Side-chain substitutions in a minibinder against a YCII-related domain-containing protein

The target was a YCII-related domain-containing protein, or possibly one domain of it.

Target sequence: MKYMLIMRATDEAVEAYKNVPFEQVIEAMGKYNELMTKAGVLVAGEGLSDAEEGFVVDFSAETPLVTDGPYGETKELFNGFWILEVSTREEAAEWAKRAPLGAGSFLEVRRVTGVEDFPADNEWVQKEQEMRGEQAQRAQQ

Starting binder sequence: MSEKAFKALLGMLFRFGGTPELKELLREVKRIQDENAGKSEEEVDRMLFDAMRRALEYMERLYQ

In silico complex, binder last:
């Protein structure tokens, strides 16, 4: 199963990072990425530009409206993401908790949809078994 | 390093973390900072961004 770990930061987290040597943050993040890579769980990731450089397209009206800046309030700013391949939700949670993020930072963890959302069709298997039973009954003398 | 350089390098870590090429870039970043400790942040930034640009161009070709 794939999980997207979305790094979100508030204005408070951004201010707090100014009091931490950037080299310490870079080193911690590098070690985190190396651990995920060595464990074979890291599928992808990207860093993003500052949210205020972005924009939102609003489709509420007949003509879409473009508004500069981020969607929502600053505490929900999106700054980057990873996608992990793990076996369970609990494993995704454990990896997320290991992220070297400080107070005011959040990881929003969302499962990427996939084959697990398309159940093996037990209803169809059951219907097939019922049809085969009916055929067997008809074939009886 | 400056906040601008930090953010740029952090972005590369999301994308290329765990690669040998990024690890080499981190060593070069440290080397540049150590060798130029007496220079202005602006001068060091230019050197850091040059190193990051070269590394990014190489890694994008390598991992396409």
């Amino acid at each position: 199963m794939k999980y997207m770990l979305i790094m979100r930061a508030t204005d408070e987290a951004v201010e707090a990072y100014k009091n931490v040597p950037f080299e310490q943050v870079i080193e911690a993040m590098g070690k985190y990425n190396e651990l995920m890579t060595k464990a074979g769980v890291l599928v992808a990731g990207e860093g993003l530009s500052d949210a205020e450089e972005g924009f939102v397209v609003d489709f509420s009206a007949e003509t879409p409206l473009v508004t500069d800046g981020p969607y929502g309030e600053t505490k929900e700013l999106f700054n980057g993401f990873w996608i992990l391949e793990v076996s369970t939700r609990e494993e995704a949670a454990e990896w997320a908790k290991r992220a070297p993020l400080g107070a005011g930072s959040f990881l929003e963890v969302r499962r990427v949809t996939g084959v697990e959302d398309f159940p093996a069709d037990n209803e169809w298997v059951q219907k097939e078994q019922e049809m085969r039973g009916e055929q067997a009954q008809r074939a009886q003398q | 390093m400056s906040e601008k350089a930090f953010k740029a390098l952090l972005g590369m870590l999301f994308r290329f973390g765990g690669t040998p090429e990024l690890k080499e870039l981190l060593r070069e970043v440290k080397r540049i900072q150590d060798e130029n400790a007496g220079k202005s942040e602006e001068e060091v930034d230019r050197m850091l961004f040059d190193a990051m640009r070269r590394a990014l161009e190489y890694m994008e070709r390598l991992y396409q």

All structures and binding outcomes here came from prediction, and none was measured.

Trial 1 changed L to S at binder position 13, in the first helix, with the starting design as the reference. L13 lay against target I26 and made a backbone hydrogen bond to target N33. Upon this substitution, the complex was predicted to form far more readily. S13 kept that bond and touched target M29. Binder G11 and F14 gained backbone hydrogen bonds to target G47 and N33, respectively, and binder E3 gained a salt bridge to target K18. The smaller side chain probably let the helix settle closer. This variant became the reference.

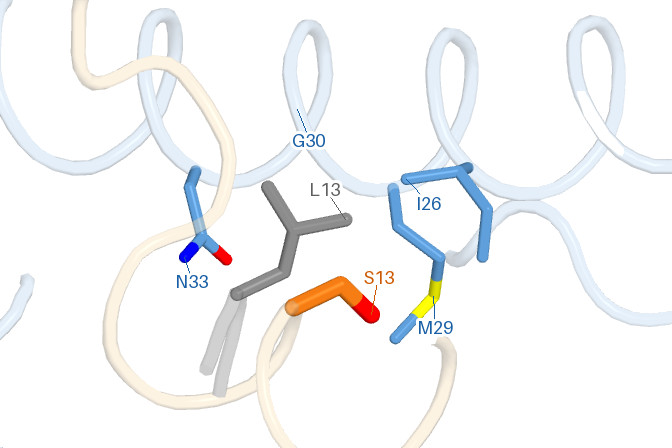
L to S at position 13, with the old side chain gray, the new one orange, and target I26, M29, G30 and N33 blue. Only one of the repeated predictions is pictured each time, with dashes for its possible hydrogen bonds; the text counts only contacts that most of the models share.

Trial 2 changed L to V at position 26, in the second helix, where leucine contacted target F22 and I26. In this variant, predicted recognition of the target improved. V26 met target E23 and I26, while binder K30 gained a contact with target F22 and binder Q33 lost one. A shorter hydrophobic side chain may have suited the spacing between the helices. V26 joined the reference.

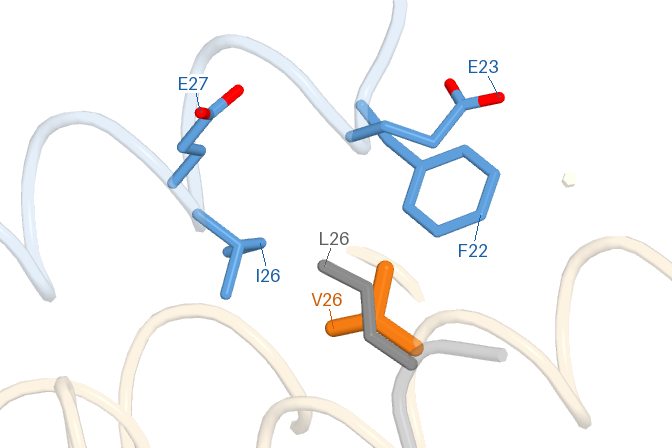
L to V at position 26, with target F22, E23, I26 and E27.

Trial 3 changed K to R at position 23, whose lysine formed a salt bridge from the second helix to target E34. When this was modeled, the complex was about as stable as the reference. R23 paired with both target E27 and E34, suggesting that either positive side chain sufficed and the extra pairing added little. K23 was retained.

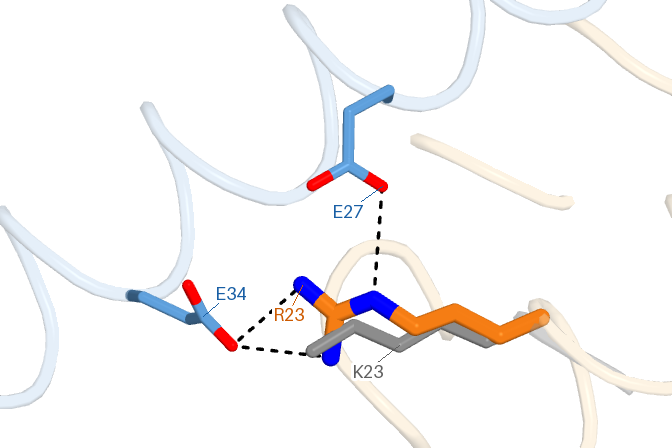
K to R at position 23, with target E27 and E34.

Trial 4 changed R to K at position 15, in the first helix, where arginine formed a salt bridge with target E46. Following this substitution, the target was expected to be bound about as well as by the reference. K15 lay against E46 and preserved the charge pair, which probably explained the tolerance. The reference kept R15.

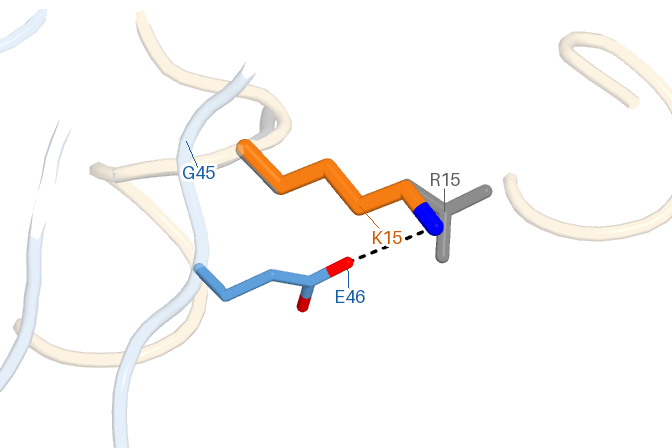
R to K at position 15, with target G45 and E46.

Trial 5 combined L to W at position 22 with K to H at position 23, both in the second helix. L22 only grazed target I26, and K23 paired with target E34. The predicted interaction suffered. W22 rested on target I26, but H23 held no lasting contact, and binder V26 and K30 lost interactions with target E23. Either tryptophan's bulk or the loss of positive charge could have been responsible. Neither substitution was kept.

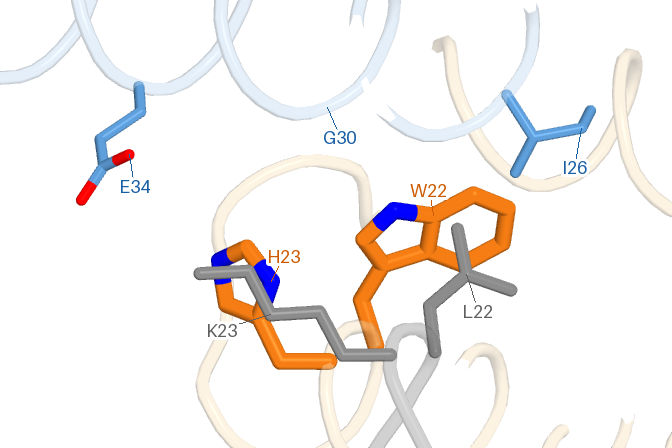
L to W at position 22 and K to H at position 23, with target I26, G30 and E34.

Trial 6 changed E to D at position 3, early in the first helix, where glutamate touched target V14. Upon this shortening, the complex was predicted to form about as readily as before. D3 made a salt bridge with target K18 but sat near the negative target E15, so attraction and repulsion may have canceled. E3 stayed.

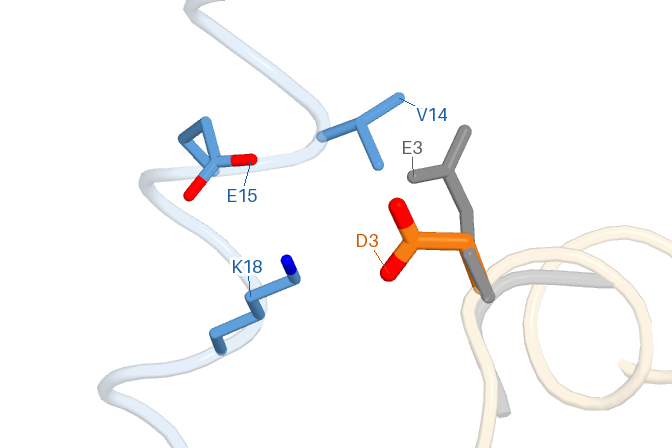
E to D at position 3, with target V14, E15 and K18.

Trial 7 combined L to F at position 10, in the first helix, with K to A at loop position 39. L10 touched target I26 and M29, whereas K39 had no persistent partner on the target. In the double variant, predicted recognition was better than in the reference. F10 kept leucine's contacts and also reached target M7, Y17, V25 and F78, while A39 remained unengaged. An aromatic ring filling this hydrophobic pocket seemed the likelier cause, although neither substitution was tested alone. Both entered the reference.

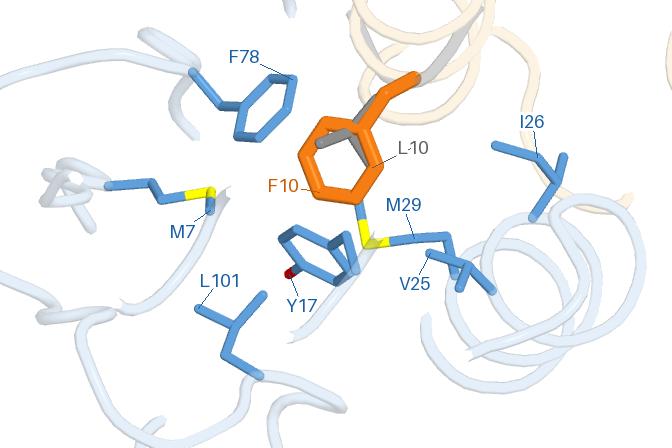
L to F at position 10, with target M7, Y17, V25, I26, M29, F78 and L101.

Trial 8 paired R to K at position 15 with V to L at position 29, in the second helix. R15 engaged target E46, and V29 touched target F22. When the pair was modeled, the stability of the complex was essentially unaffected. K15 kept the salt bridge and L29 still met F22, so each apparently did its predecessor's job. Neither was carried forward.

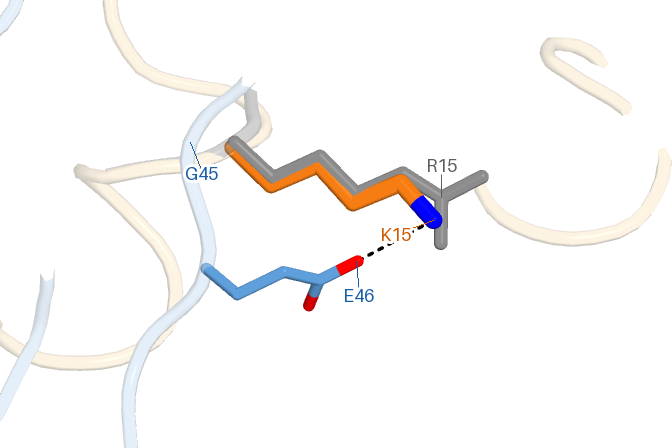
R to K at position 15, shown beside target G45 and E46.

Trial 9 changed K to W at position 30, in the second helix. The lysine lay along target F22 and E23 and formed a salt bridge with the latter. Following this substitution, predicted binding was far weaker than for the reference. W30 touched both residues but could not pair charges, and binder F10, F14 and G17 lost contacts with target Y17, G45 and N33, respectively. The site seemed to prefer a flexible, positive side chain to a bulky ring. K30 stayed.

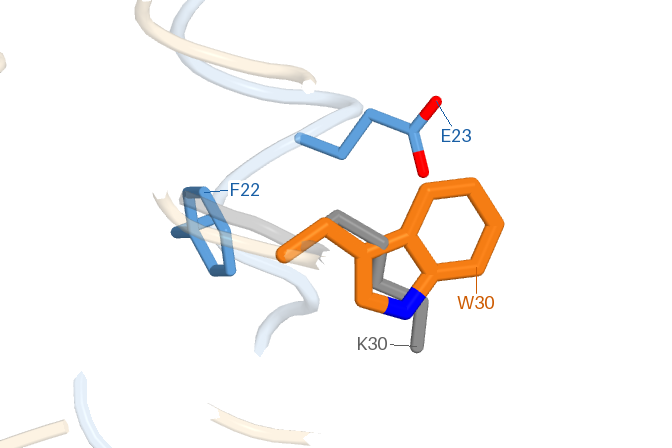
K to W at position 30, with target F22 and E23.

Trial 10 changed R to H at position 15, where arginine leaned on target E46 and paired with its charge. The computed interaction suffered. H15 hydrogen-bonded to target E46 and the backbone of target G45, but the salt bridge disappeared, as did the F10, F14 and G17 contacts lost in trial 9. Histidine is mostly uncharged at neutral pH, and its hydrogen bonds apparently could not replace the charge pair. R15 was retained.

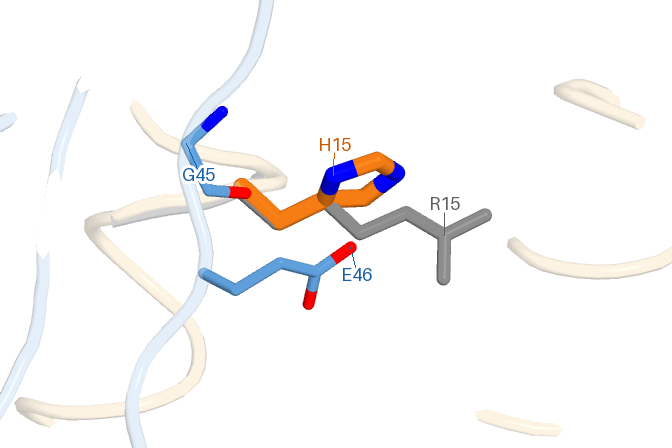
R to H at position 15, with target G45 and E46.

Trial 11 changed F to N at position 14, in the first helix. The ring nestled against target M29 and a strand surface comprising target M7, G45, E46, G47, G80, F81 and W82. Upon this substitution, the complex was predicted to form far less readily. N14 gained a hydrogen bond to the backbone of target F81 but no longer reached M7, M29 or G80. A small polar amide probably left this largely nonpolar hollow underfilled. F14 stayed.

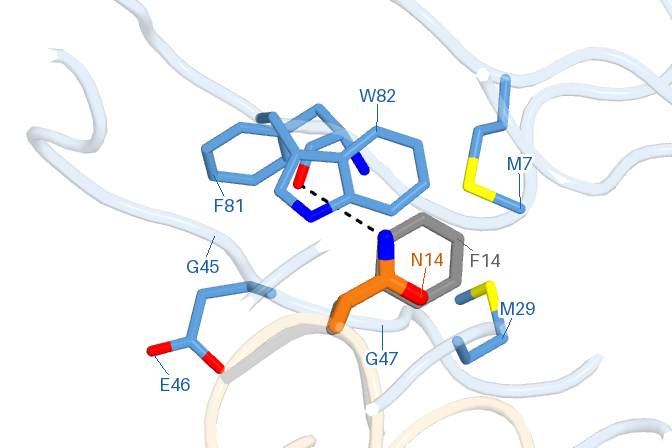
F to N at position 14, with target M7, M29, G45, E46, G47, F81 and W82.

Trial 12 combined F to T at position 10 with R to V at position 15. F10 occupied the hydrophobic pocket, and R15 paired with target E46. In this variant, predicted recognition was far poorer than in the reference. The binder could not be placed reliably, so no new contacts could be read. Losing both the ring and the charge was a plausible cause, though their shares could not be separated. The reference was unchanged.

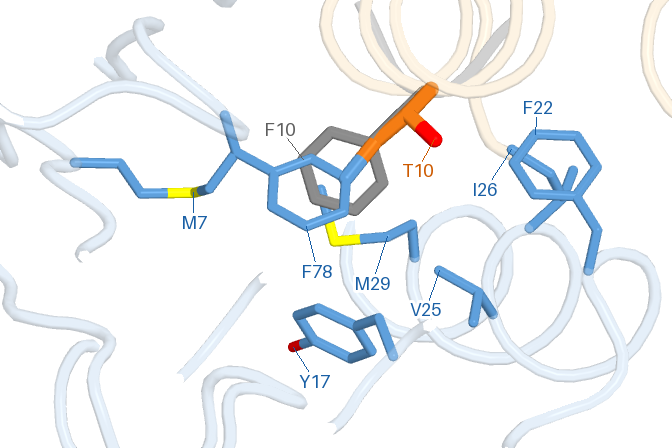
F to T at position 10, with target M7, Y17, F22, V25, I26, M29 and F78.

Trial 13 changed G to N at position 17 and G to S at position 18, in the loop after the first helix. G17 made a backbone hydrogen bond to target N33, and G18 merely brushed target G30 and E34. When these substitutions were modeled, the complex was destabilized. N17 touched target N33 and E34 and hydrogen-bonded to target T37, while S18 made a backbone hydrogen bond with target G30. However, binder K23 lost its salt bridge and binder F14 lost target G45. Added side chains may have crowded the turn, and both glycines were kept.

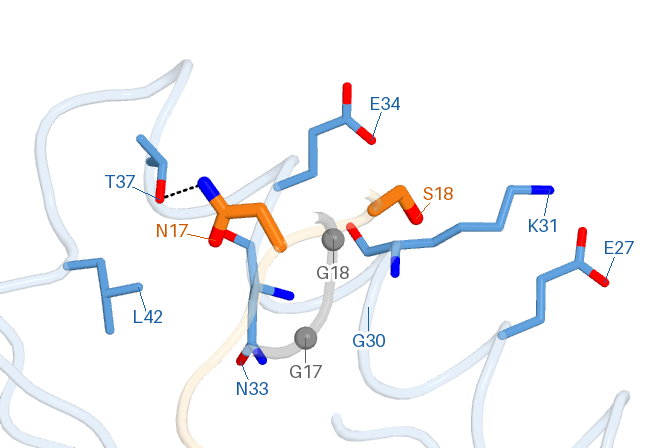
G to N at position 17 and G to S at position 18, with target residues including G30, N33, E34 and T37.

Trial 14 changed D to E at binder position 34, a second-helix site without sustained target contact. Following this substitution, the target was expected to be bound about equally well. The glutamate found no partner either, presumably because the position lay outside the interface. D34 stayed.

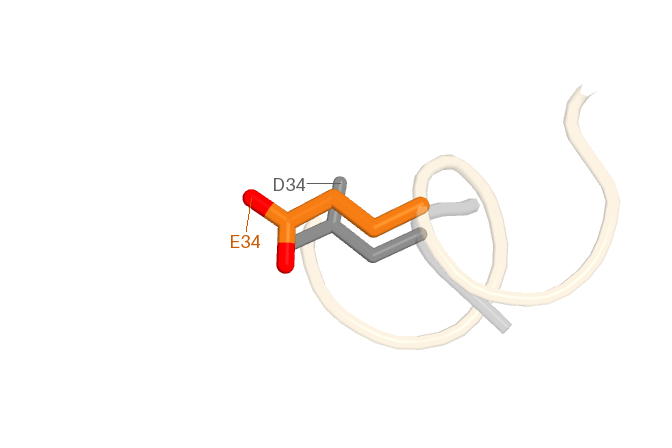
D to E at position 34, with no target residue near enough to be drawn.

Trial 15 combined K to R at position 7, in the first helix, with V to L at position 29. K7 formed a salt bridge with target D50 and touched target L77 and F78, while V29 met target F22. The predicted interaction was largely unaffected. R7 kept the salt bridge but lay against target V14 and D50, and L29 stayed on F22. Binder F6 and F10 lost target F78, while binder E3 and S13 gained contacts, so the changes may have balanced. Neither substitution was adopted.

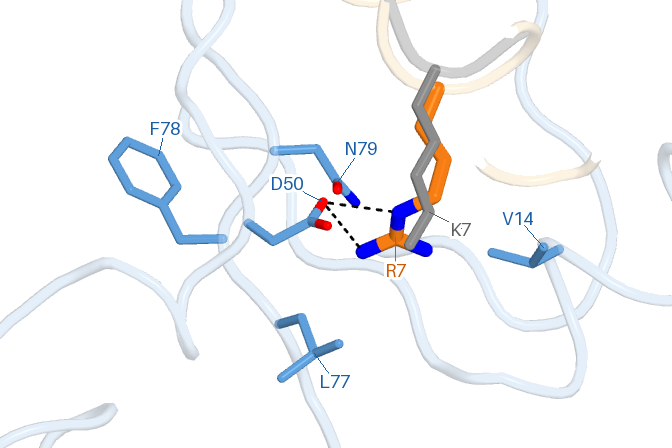
K to R at position 7, with target V14, D50, L77, F78 and N79.

Trial 16 changed G to S at position 18 alone, where glycine lightly touched target G30 and E34. Upon this substitution, the complex was predicted to form less readily. S18 pressed against target N33 and E34, while binder G17 lost its hydrogen bond, K23 its salt bridge and F14 its contact with target G45. Serine alone was thus unfavorable, perhaps because the turn needed glycine's small size or backbone freedom. G18 was retained.

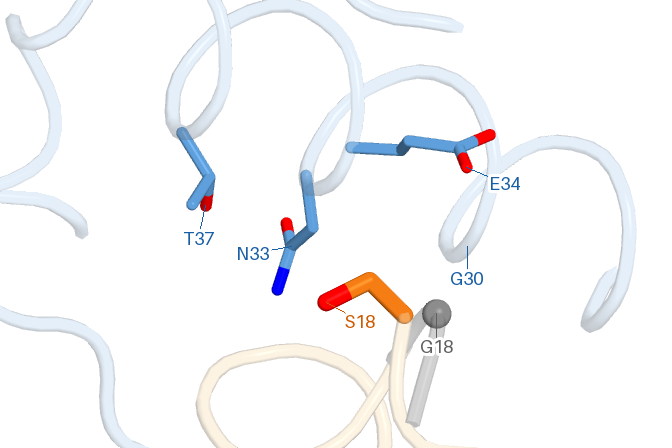
G to S at position 18, with target G30, N33, E34 and T37.

The best design overall was the variant from trial 7, carrying F10, S13, V26 and A39. It was predicted to bind far better than the starting design, and its interface was modeled with confidence.

Final binder sequence: MSEKAFKALFGMSFRFGGTPELKELVREVKRIQDENAGASEEEVDRMLFDAMRRALEYMERLYQ

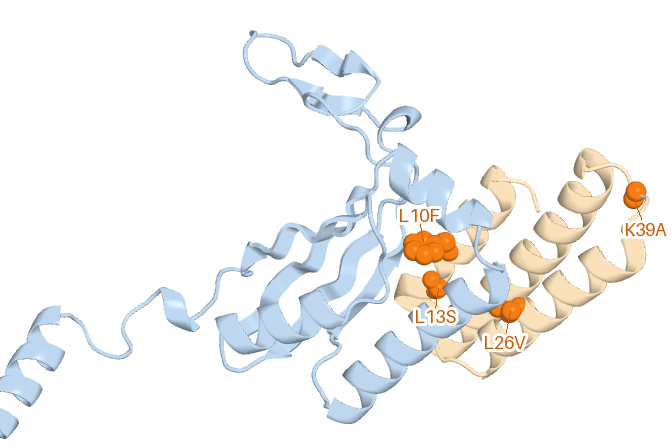
The whole final complex, with the target pale blue, the binder pale orange, and side chains that differ from the start as orange spheres.

Against this target, the predictions favored aromatic anchors on the binder's first helix: F14 on the strand surface around target G47 and W82, and probably F10, which was only varied alongside other positions, in the pocket lined by target M7, Y17, V25, I26, M29 and F78. They preferred smaller side chains to leucine nearby, namely serine at binder position 13 and valine at 26.

Around this core, the predictions favored positive side chains at binder positions 7, 15, 23 and 30, facing target D50, E46, E34 and E23, respectively, with the clearest evidence at 15 and 30. Exchanging lysine and arginine made little difference where tried, as did conservative substitutions at 3, 29 and 34. The predictions argued against a small polar residue at 14, tryptophan at 30, histidine at 15 and serine in place of glycine at 18, as well as the pairs T10 with V15 and W22 with H23.